Interviewer: What is the starting design, and how does it sit on its target?

The target, a DUF3253 domain-containing protein from an unclassified Salinisphaera: MSRLEDADPIIAAIRRLTGSRGPDRTCCPSEVARRVAADDWRSAMSAVRAAAVTLACRGEIDICRGGLTLDPEAPLRGPIRLRRRGC

The starting nanobody: QVQLQESGGGLVQAGGSLRLSCAASGRIDEILIMGWYRQAPGKERELVATIMSGGRTKYADSVRGRFTIARDNAKNTVYLQMNSLNPEDTAVYYCNAKIYDPSTLTKEDYWGQGTQVTVSS

The two are predicted to dock like this:
Amino acid sequence: MSRLEDADPIIAAIRRLTGSRGPDRTCCPSEVARRVAADDWRSAMSAVRAAAVTLACRGEIDICRGGLTLDPEAPLRGPIRLRRRGC
Amino acid sequence: QVQLQESGGGLVQAGGSLRLSCAASGRIDEILIMGWYRQAPGKERELVATIMSGGRTKYADSVRGRFTIARDNAKNTVYLQMNSLNPEDTAVYYCNAKIYDPSTLTKEDYWGQGTQVTVSS
């Protein structure tokens, strides 16, 4: 695993936000983006979604839509939610 | 930039077993997902099994219970243990790796050259 990615502020923000919410609550990517980029948050959205996929593949979080856990291997179209993995 | 090398294919009688290996080399930061796909003559390439960096696996229904995928992250190598083979498993098996590129923030797909598996009745 890359140490540089683990120090990435977007990855850190996802870990903190999903960690504070626990396995029963979700957050959206824009909440993460706002923590790392404030008023310029829209420019960070693609990076947030990419970081979420990395963390889901590592088994740290789930990516969800409408209560369903999405497959991080599949293309992620549309709105998603992020959640700490409960298992 | 990244090369995938499959090995372990060959001819086997129905009911037999084979173990495929695929090693990734080159400029690699993190392989998010490694997997095996197969293509029989005249058919489309289909998923056989994948395994994520955290260990979660996915299998096609036709191989569940008979095939086991595993990976060694330190060696960037994925294995496919194929048991109880039948003639319908005959195909070219391709290794796939999805690698995160932090400079472009994208997943890139890499494919091996393929290894033939032939199951005789």

Designer: Every structure and binding effect here comes from computation, not measurement. Numbering runs sequentially along each chain, with no antibody scheme. The binder's CDR1 and CDR2 gather around the target's Cys57, with salt bridges from binder Glu30 to target Arg58 and from binder Lys58 to target Asp71 and Glu73. CDR3 reaches from a target helix bearing Ala50 and Val53 to the loop holding Pro72 and Glu73.

Interviewer: The first mutant combines Y100L and P102R in the binder's CDR3. Tyr100 rests against target Ala50, while Pro102 has no lasting contact. What happens?

Designer: Predicted binding is improved, and both mutations enter the working design. Leu100 keeps the Ala50 contact, and Arg102 lies near the similarly charged target Arg58. Leucine may fit the small nonpolar patch better, but this pair alone cannot assign credit.

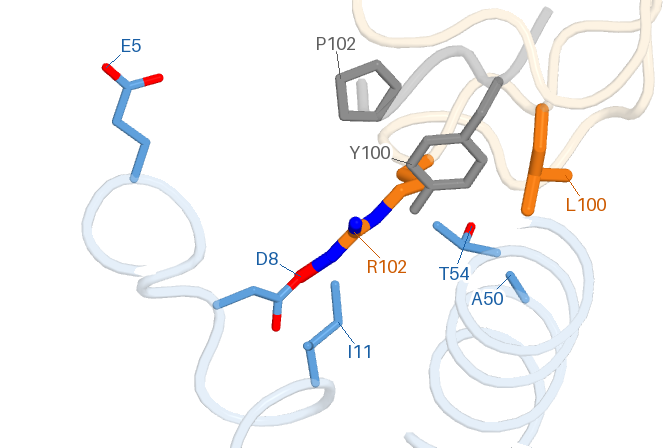
Y100L and P102R near target Ala50 and Thr54, with old side chains gray, new ones orange and target residues blue. Throughout, dashed lines are the polar contacts of just the one model drawn; some don't hold up in repeat predictions, and the text doesn't count them.

Interviewer: What about R56D in CDR2, where the arginine sits close to target Arg85?

Designer: It improves predicted binding and is carried forward. Asp56 forms a salt bridge with Arg85, and binder Lys98 settles against target Glu73. Turning repulsion into attraction is the likely reason.

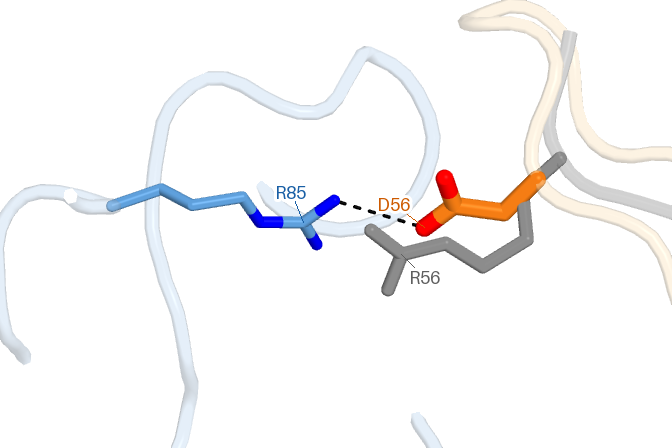
R56D beside target Arg85.

Interviewer: Lys107 in CDR3 hydrogen-bonds to the target's Pro72 backbone and leans on Glu73. How does K107F fare?

Designer: Predicted binding is improved, so Phe107 joins the working design. The ring lies against target Val53 and Glu73. Binder Lys98 gains a salt bridge with Glu73, Leu100 reaches Val53 and Arg102 meets Ala50, though Leu105 leaves target Ser46 and Ala47. A nonpolar ring probably fills the space between helix and loop better than lysine.

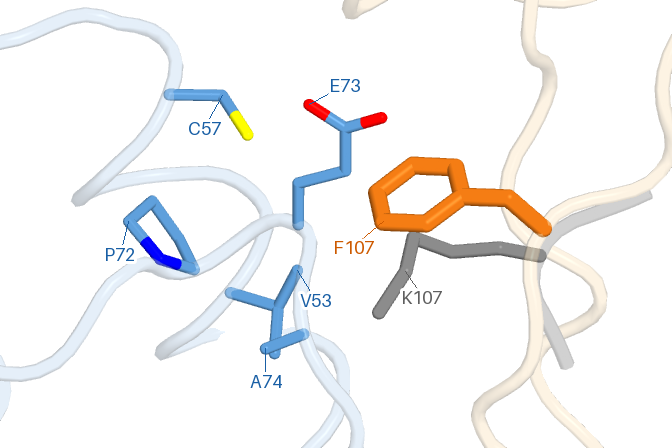
K107F among target Val53, Pro72 and Glu73.

Interviewer: And F107Y, adding a hydroxyl to that ring against Val53 and Glu73?

Designer: Predicted binding is greatly reduced. Tyr107 only grazes Val53, Pro72 and Glu73. Binder Thr50 gains a hydrogen bond to Glu73, but Lys98 loses its hold there. The site seems to leave little room for the hydroxyl.

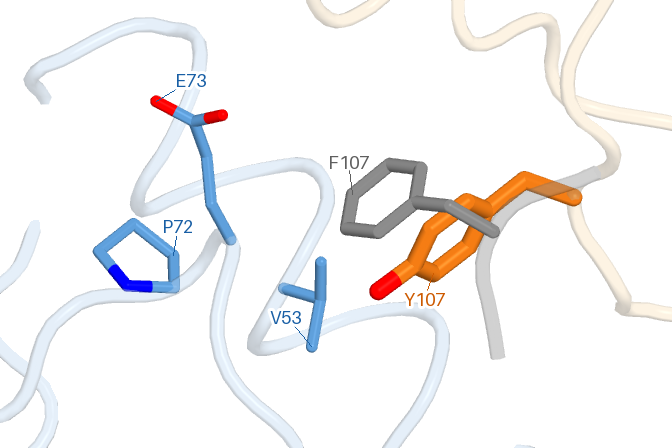
F107Y with target Val53, Pro72 and Glu73.

Interviewer: Leu100 touches target Ala50 and Val53. What does L100K do?

Designer: It sharply reduces predicted binding. No reliable pose emerges, so there are no contacts to read, but a charge is presumably costly against these nonpolar side chains.

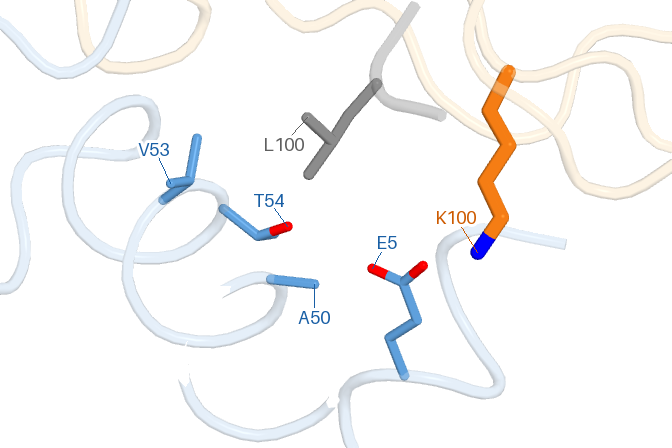
L100K near target Ala50, Val53 and Thr54.

Interviewer: Next come E30P and R102N together. Glu30 in CDR1 pairs with target Arg58, and Arg102 touches Ala50.

Designer: Here predicted binding is reduced. Pro30 makes no lasting contact, while Asn102 still touches Ala50. The lost salt bridge is a plausible cause, though the mutations are not separated.

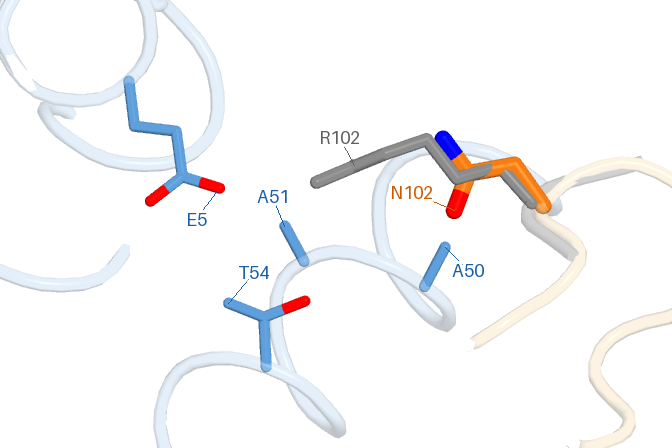
R102N near target Ala50, Ala51 and Thr54.

Interviewer: What if F107L puts leucine where the ring meets Val53 and Glu73?

Designer: That reduces predicted binding. Leu107 just brushes Val53, Lys98 loses Glu73, and Leu100 loses Val53. New contacts from binder Thr50 to Glu73 and from Leu105 to Ala47 do not compensate. Being nonpolar appears insufficient without the ring's size and shape.

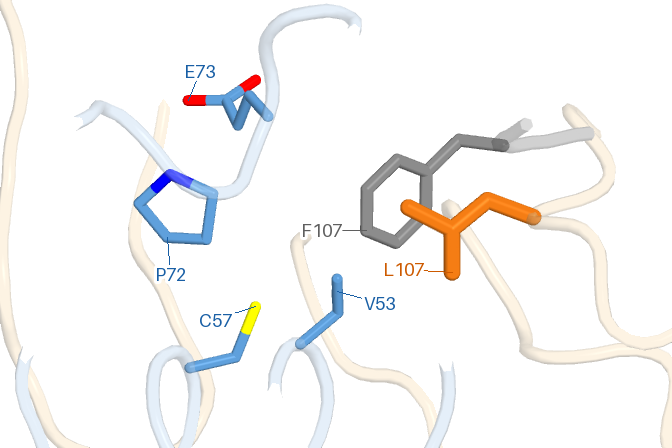
F107L with target Val53, Pro72 and Glu73.

Interviewer: R102P restores the original proline in place of the arginine touching Ala50. What follows?

Designer: Predicted binding is essentially unchanged, and the working design keeps Arg102. Pro102 only skims target Ser46 and Ala50. This suggests that Y100L supplied the first mutant's gain, although the surroundings have since changed.

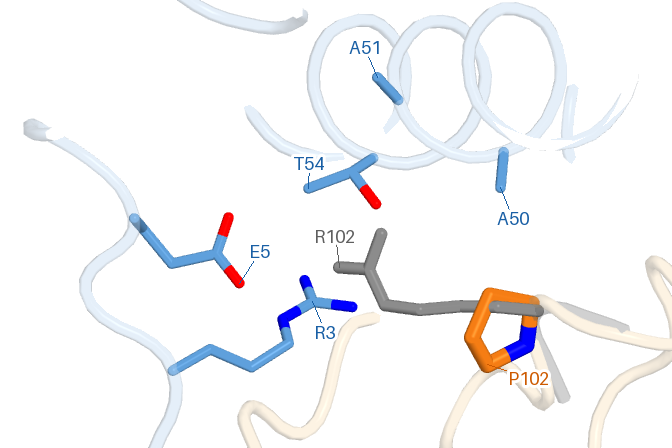
R102P near target Ala50, Ala51 and Thr54.

Interviewer: Consider K98H with F107W. Lys98 in CDR3 forms its salt bridge with Glu73, and Phe107 contacts Val53 and Glu73.

Designer: Predicted binding is much reduced, and the complex has no dependable pose. Histidine is shorter and mostly neutral, while tryptophan may crowd the site. Either or both could be responsible.

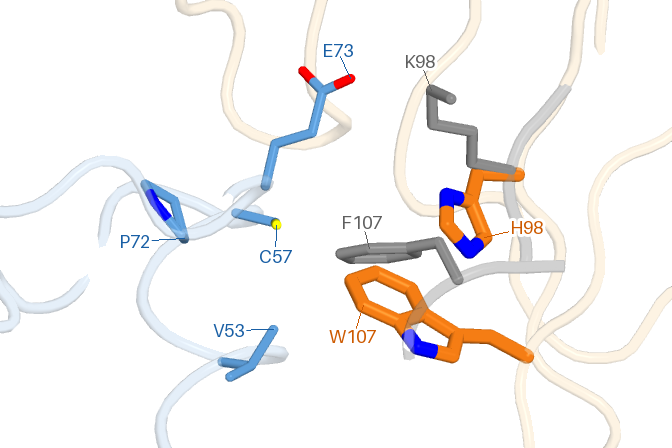
K98H and F107W around target Val53, Pro72 and Glu73.

Interviewer: And K98L alone, replacing the lysine that lies along Glu73 and pairs with its charge?

Designer: It too brings a large reduction in predicted binding, with no trustworthy pose. Leucine keeps a hydrocarbon surface but cannot form a salt bridge, so the positive charge probably matters.

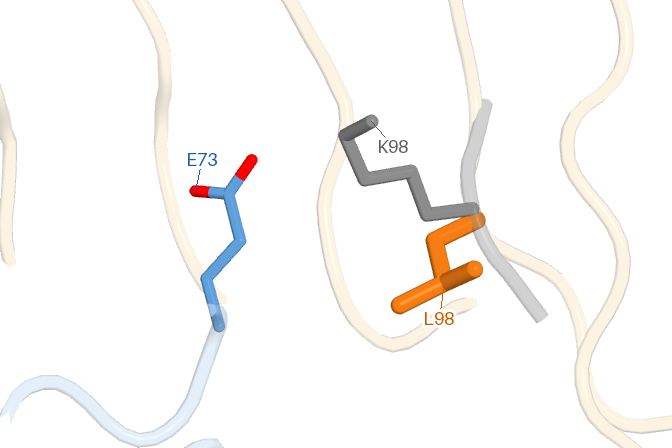
K98L beside target Glu73.

Interviewer: L100G removes the side chain that covers Ala50 and Val53. What is the effect?

Designer: Predicted binding is strongly reduced. Gly100 holds no lasting contact, and the salt bridge from Lys98 to Glu73 disappears too. Leucine likely both covers the patch and steadies CDR3, which glycine would loosen.

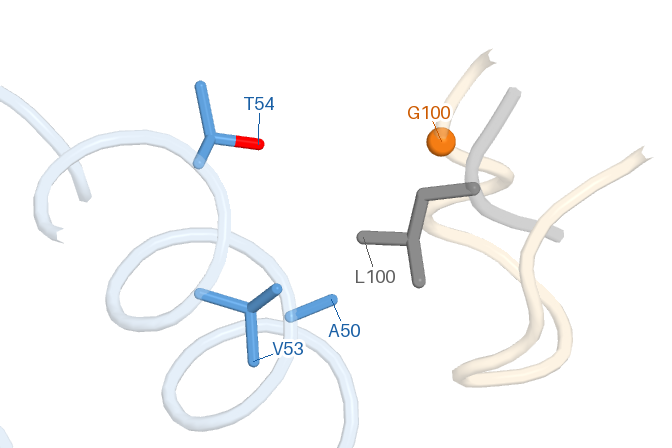
L100G near target Ala50, Val53 and Thr54.

Interviewer: In CDR2, binder Lys58 forms salt bridges with target Asp71 and Glu73. How about K58H?

Designer: The mutant's predicted binding is severely reduced, and its placement is uncertain. Histidine probably lacks the reach and steady charge to serve this acidic loop.

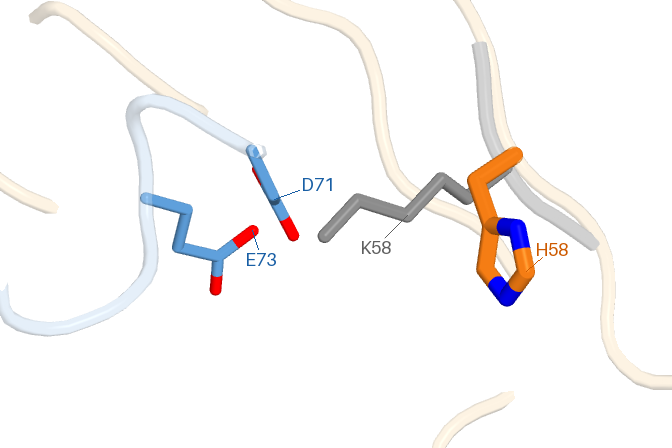
K58H with target Asp71 and Glu73.

Interviewer: Leu105 in CDR3 now rests on target Arg49 and Ala50. What does L105I give?

Designer: Predicted binding is about the same, so leucine stays. Ile105 keeps those contacts and adds Ser46, suggesting that the exact branching matters little here.

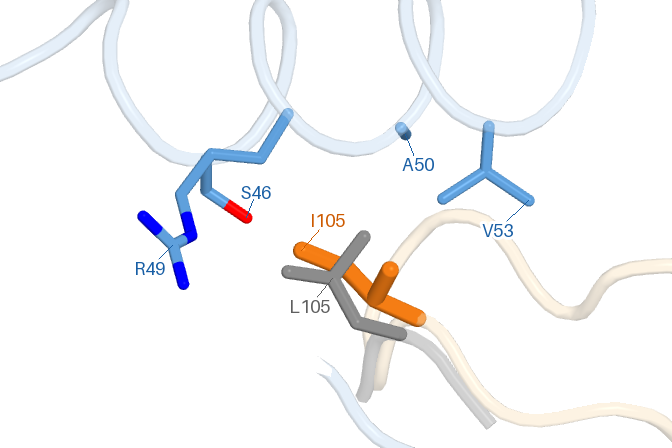
L105I along target Ser46, Arg49 and Ala50.

Interviewer: Another mutant pairs D29I with F107N. Asp29 in CDR1 hardly touches target Met1, while Phe107 sits against Val53 and Glu73.

Designer: Predicted binding is heavily reduced. Ile29 merely skims target Met1, Ser2 and Arg3, and Asn107 has no lasting contact. Binder Thr50 and Met52 pick up Glu73, but Lys98 lets go of it. Losing the ring would fit the other results at 107, although D29I may contribute.

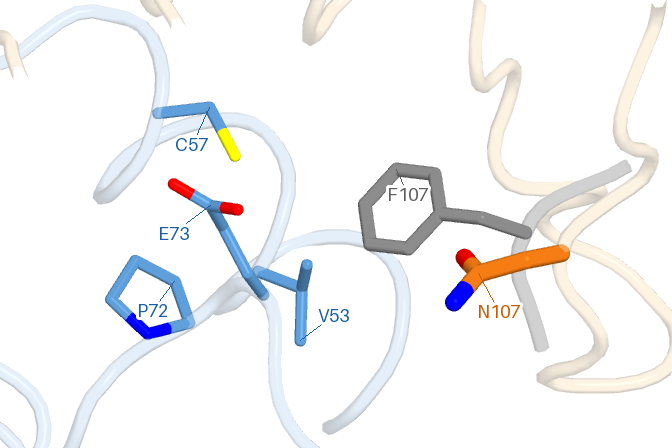
F107N with target Val53, Pro72 and Glu73.

Interviewer: What about L105T, a smaller, more polar residue where leucine meets Arg49 and Ala50?

Designer: It leaves predicted binding effectively unchanged and is not adopted. Thr105 keeps the same partners, so this spot apparently does not require a large nonpolar side chain.

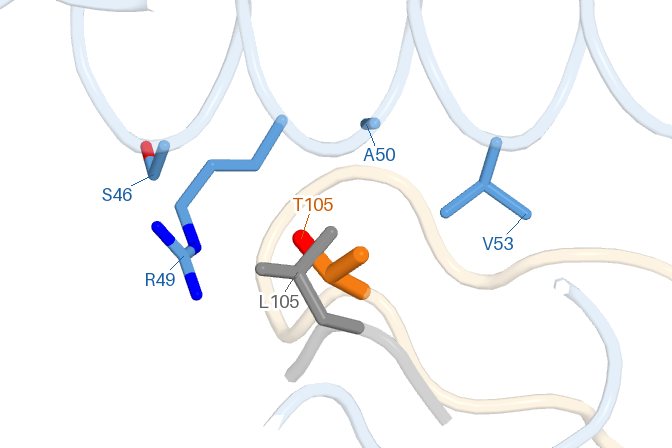
L105T along target Ser46, Arg49 and Ala50.

Interviewer: Ser53 in CDR2 hydrogen-bonds to the backbone of target Cys57. What happens with S53A?

Designer: Predicted binding holds steady, and serine remains. Ala53 bonds to the Cys57 backbone through its own backbone, which may be why the hydroxyl is dispensable.

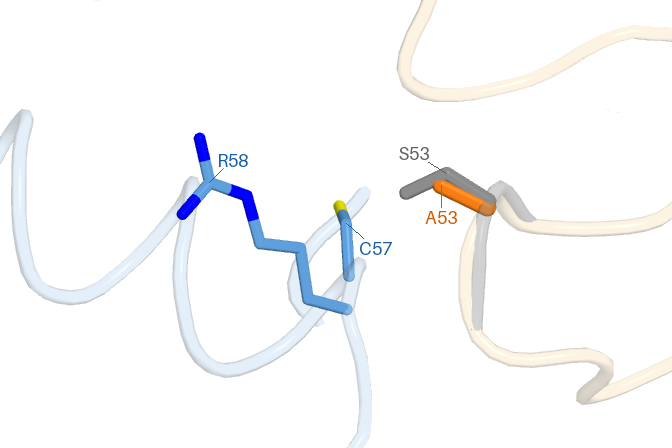
S53A beside target Cys57 and Arg58.

Interviewer: Now take K98Q with F107Y, changing the lysine paired with Glu73 and the ring against Val53 and Glu73.

Designer: Predicted binding is drastically reduced, with no convincing pose. F107Y is already damaging alone, and neutral glutamine does not rescue it. The separate cost of K98Q is unknown.

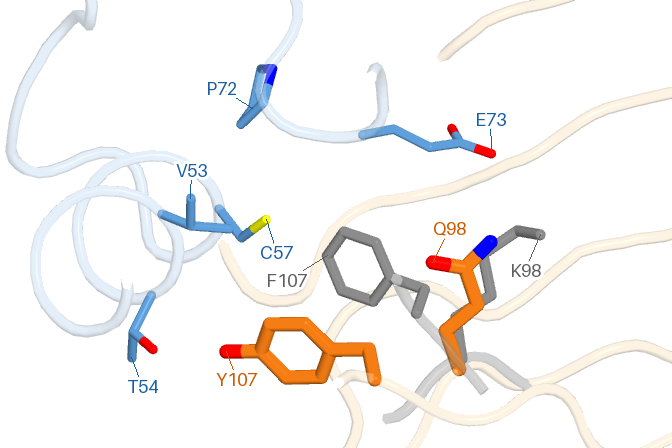
K98Q and F107Y around target Val53, Pro72 and Glu73.

Interviewer: Ser103 in CDR3 makes only glancing contact with target Ser46. What does S103P do?

Designer: Predicted binding is virtually unchanged, so the mutation is not kept. Pro103 touches Ser46 just as lightly, consistent with a position at the interface's edge.

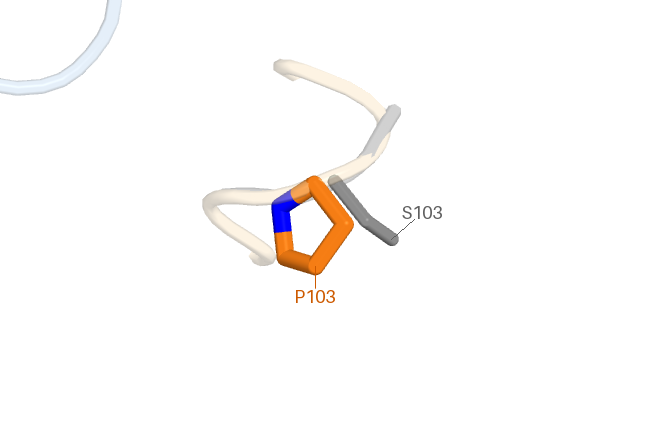
S103P, with no target residue close enough to be drawn.

Interviewer: Which design comes out best overall?

Designer: The working design carrying R56D, Y100L, P102R and K107F. Its predicted binding is greatly improved over the start, and its modelled interface is confident.

Its sequence: QVQLQESGGGLVQAGGSLRLSCAASGRIDEILIMGWYRQAPGKERELVATIMSGGDTKYADSVRGRFTIARDNAKNTVYLQMNSLNPEDTAVYYCNAKILDRSTLTFEDYWGQGTQVTVSS

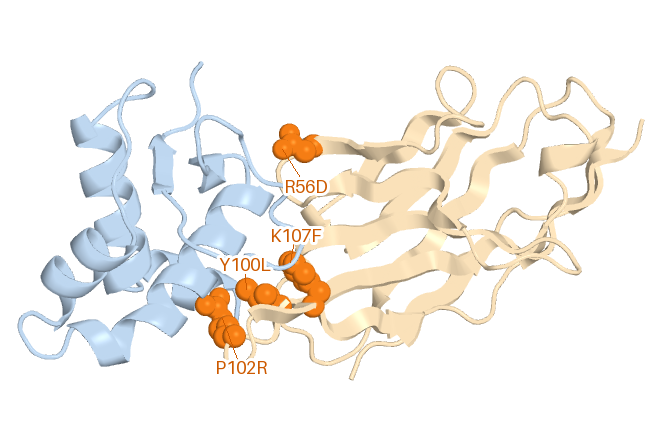
The whole final complex, with the target pale blue, the binder pale orange and side chains that differ from the start as orange spheres.

Interviewer: So what does this target want from a binder?

Designer: The predictions favor nonpolar cover on the helix and matched charges around it. That means leucine at binder position 100 over target Ala50 and Val53, and phenylalanine at 107 between Val53 and Glu73. Lysines at 58 and 98 suit the acidic Asp71 and Glu73 loop, and aspartate at 56 suits Arg85. Glu30 opposite target Arg58 looks worth keeping, on weaker evidence. Binder Leu32, Ile33, Met52 and Gly54 surround Cys57, but are never varied.

Binder positions 53, 102, 103 and 105 tolerate the single substitutions tried. The predictions argue against a positive charge facing Arg85, neutral replacements for either lysine, a charged or missing side chain at 100, and trading Phe107 for something smaller or more polar, even tyrosine.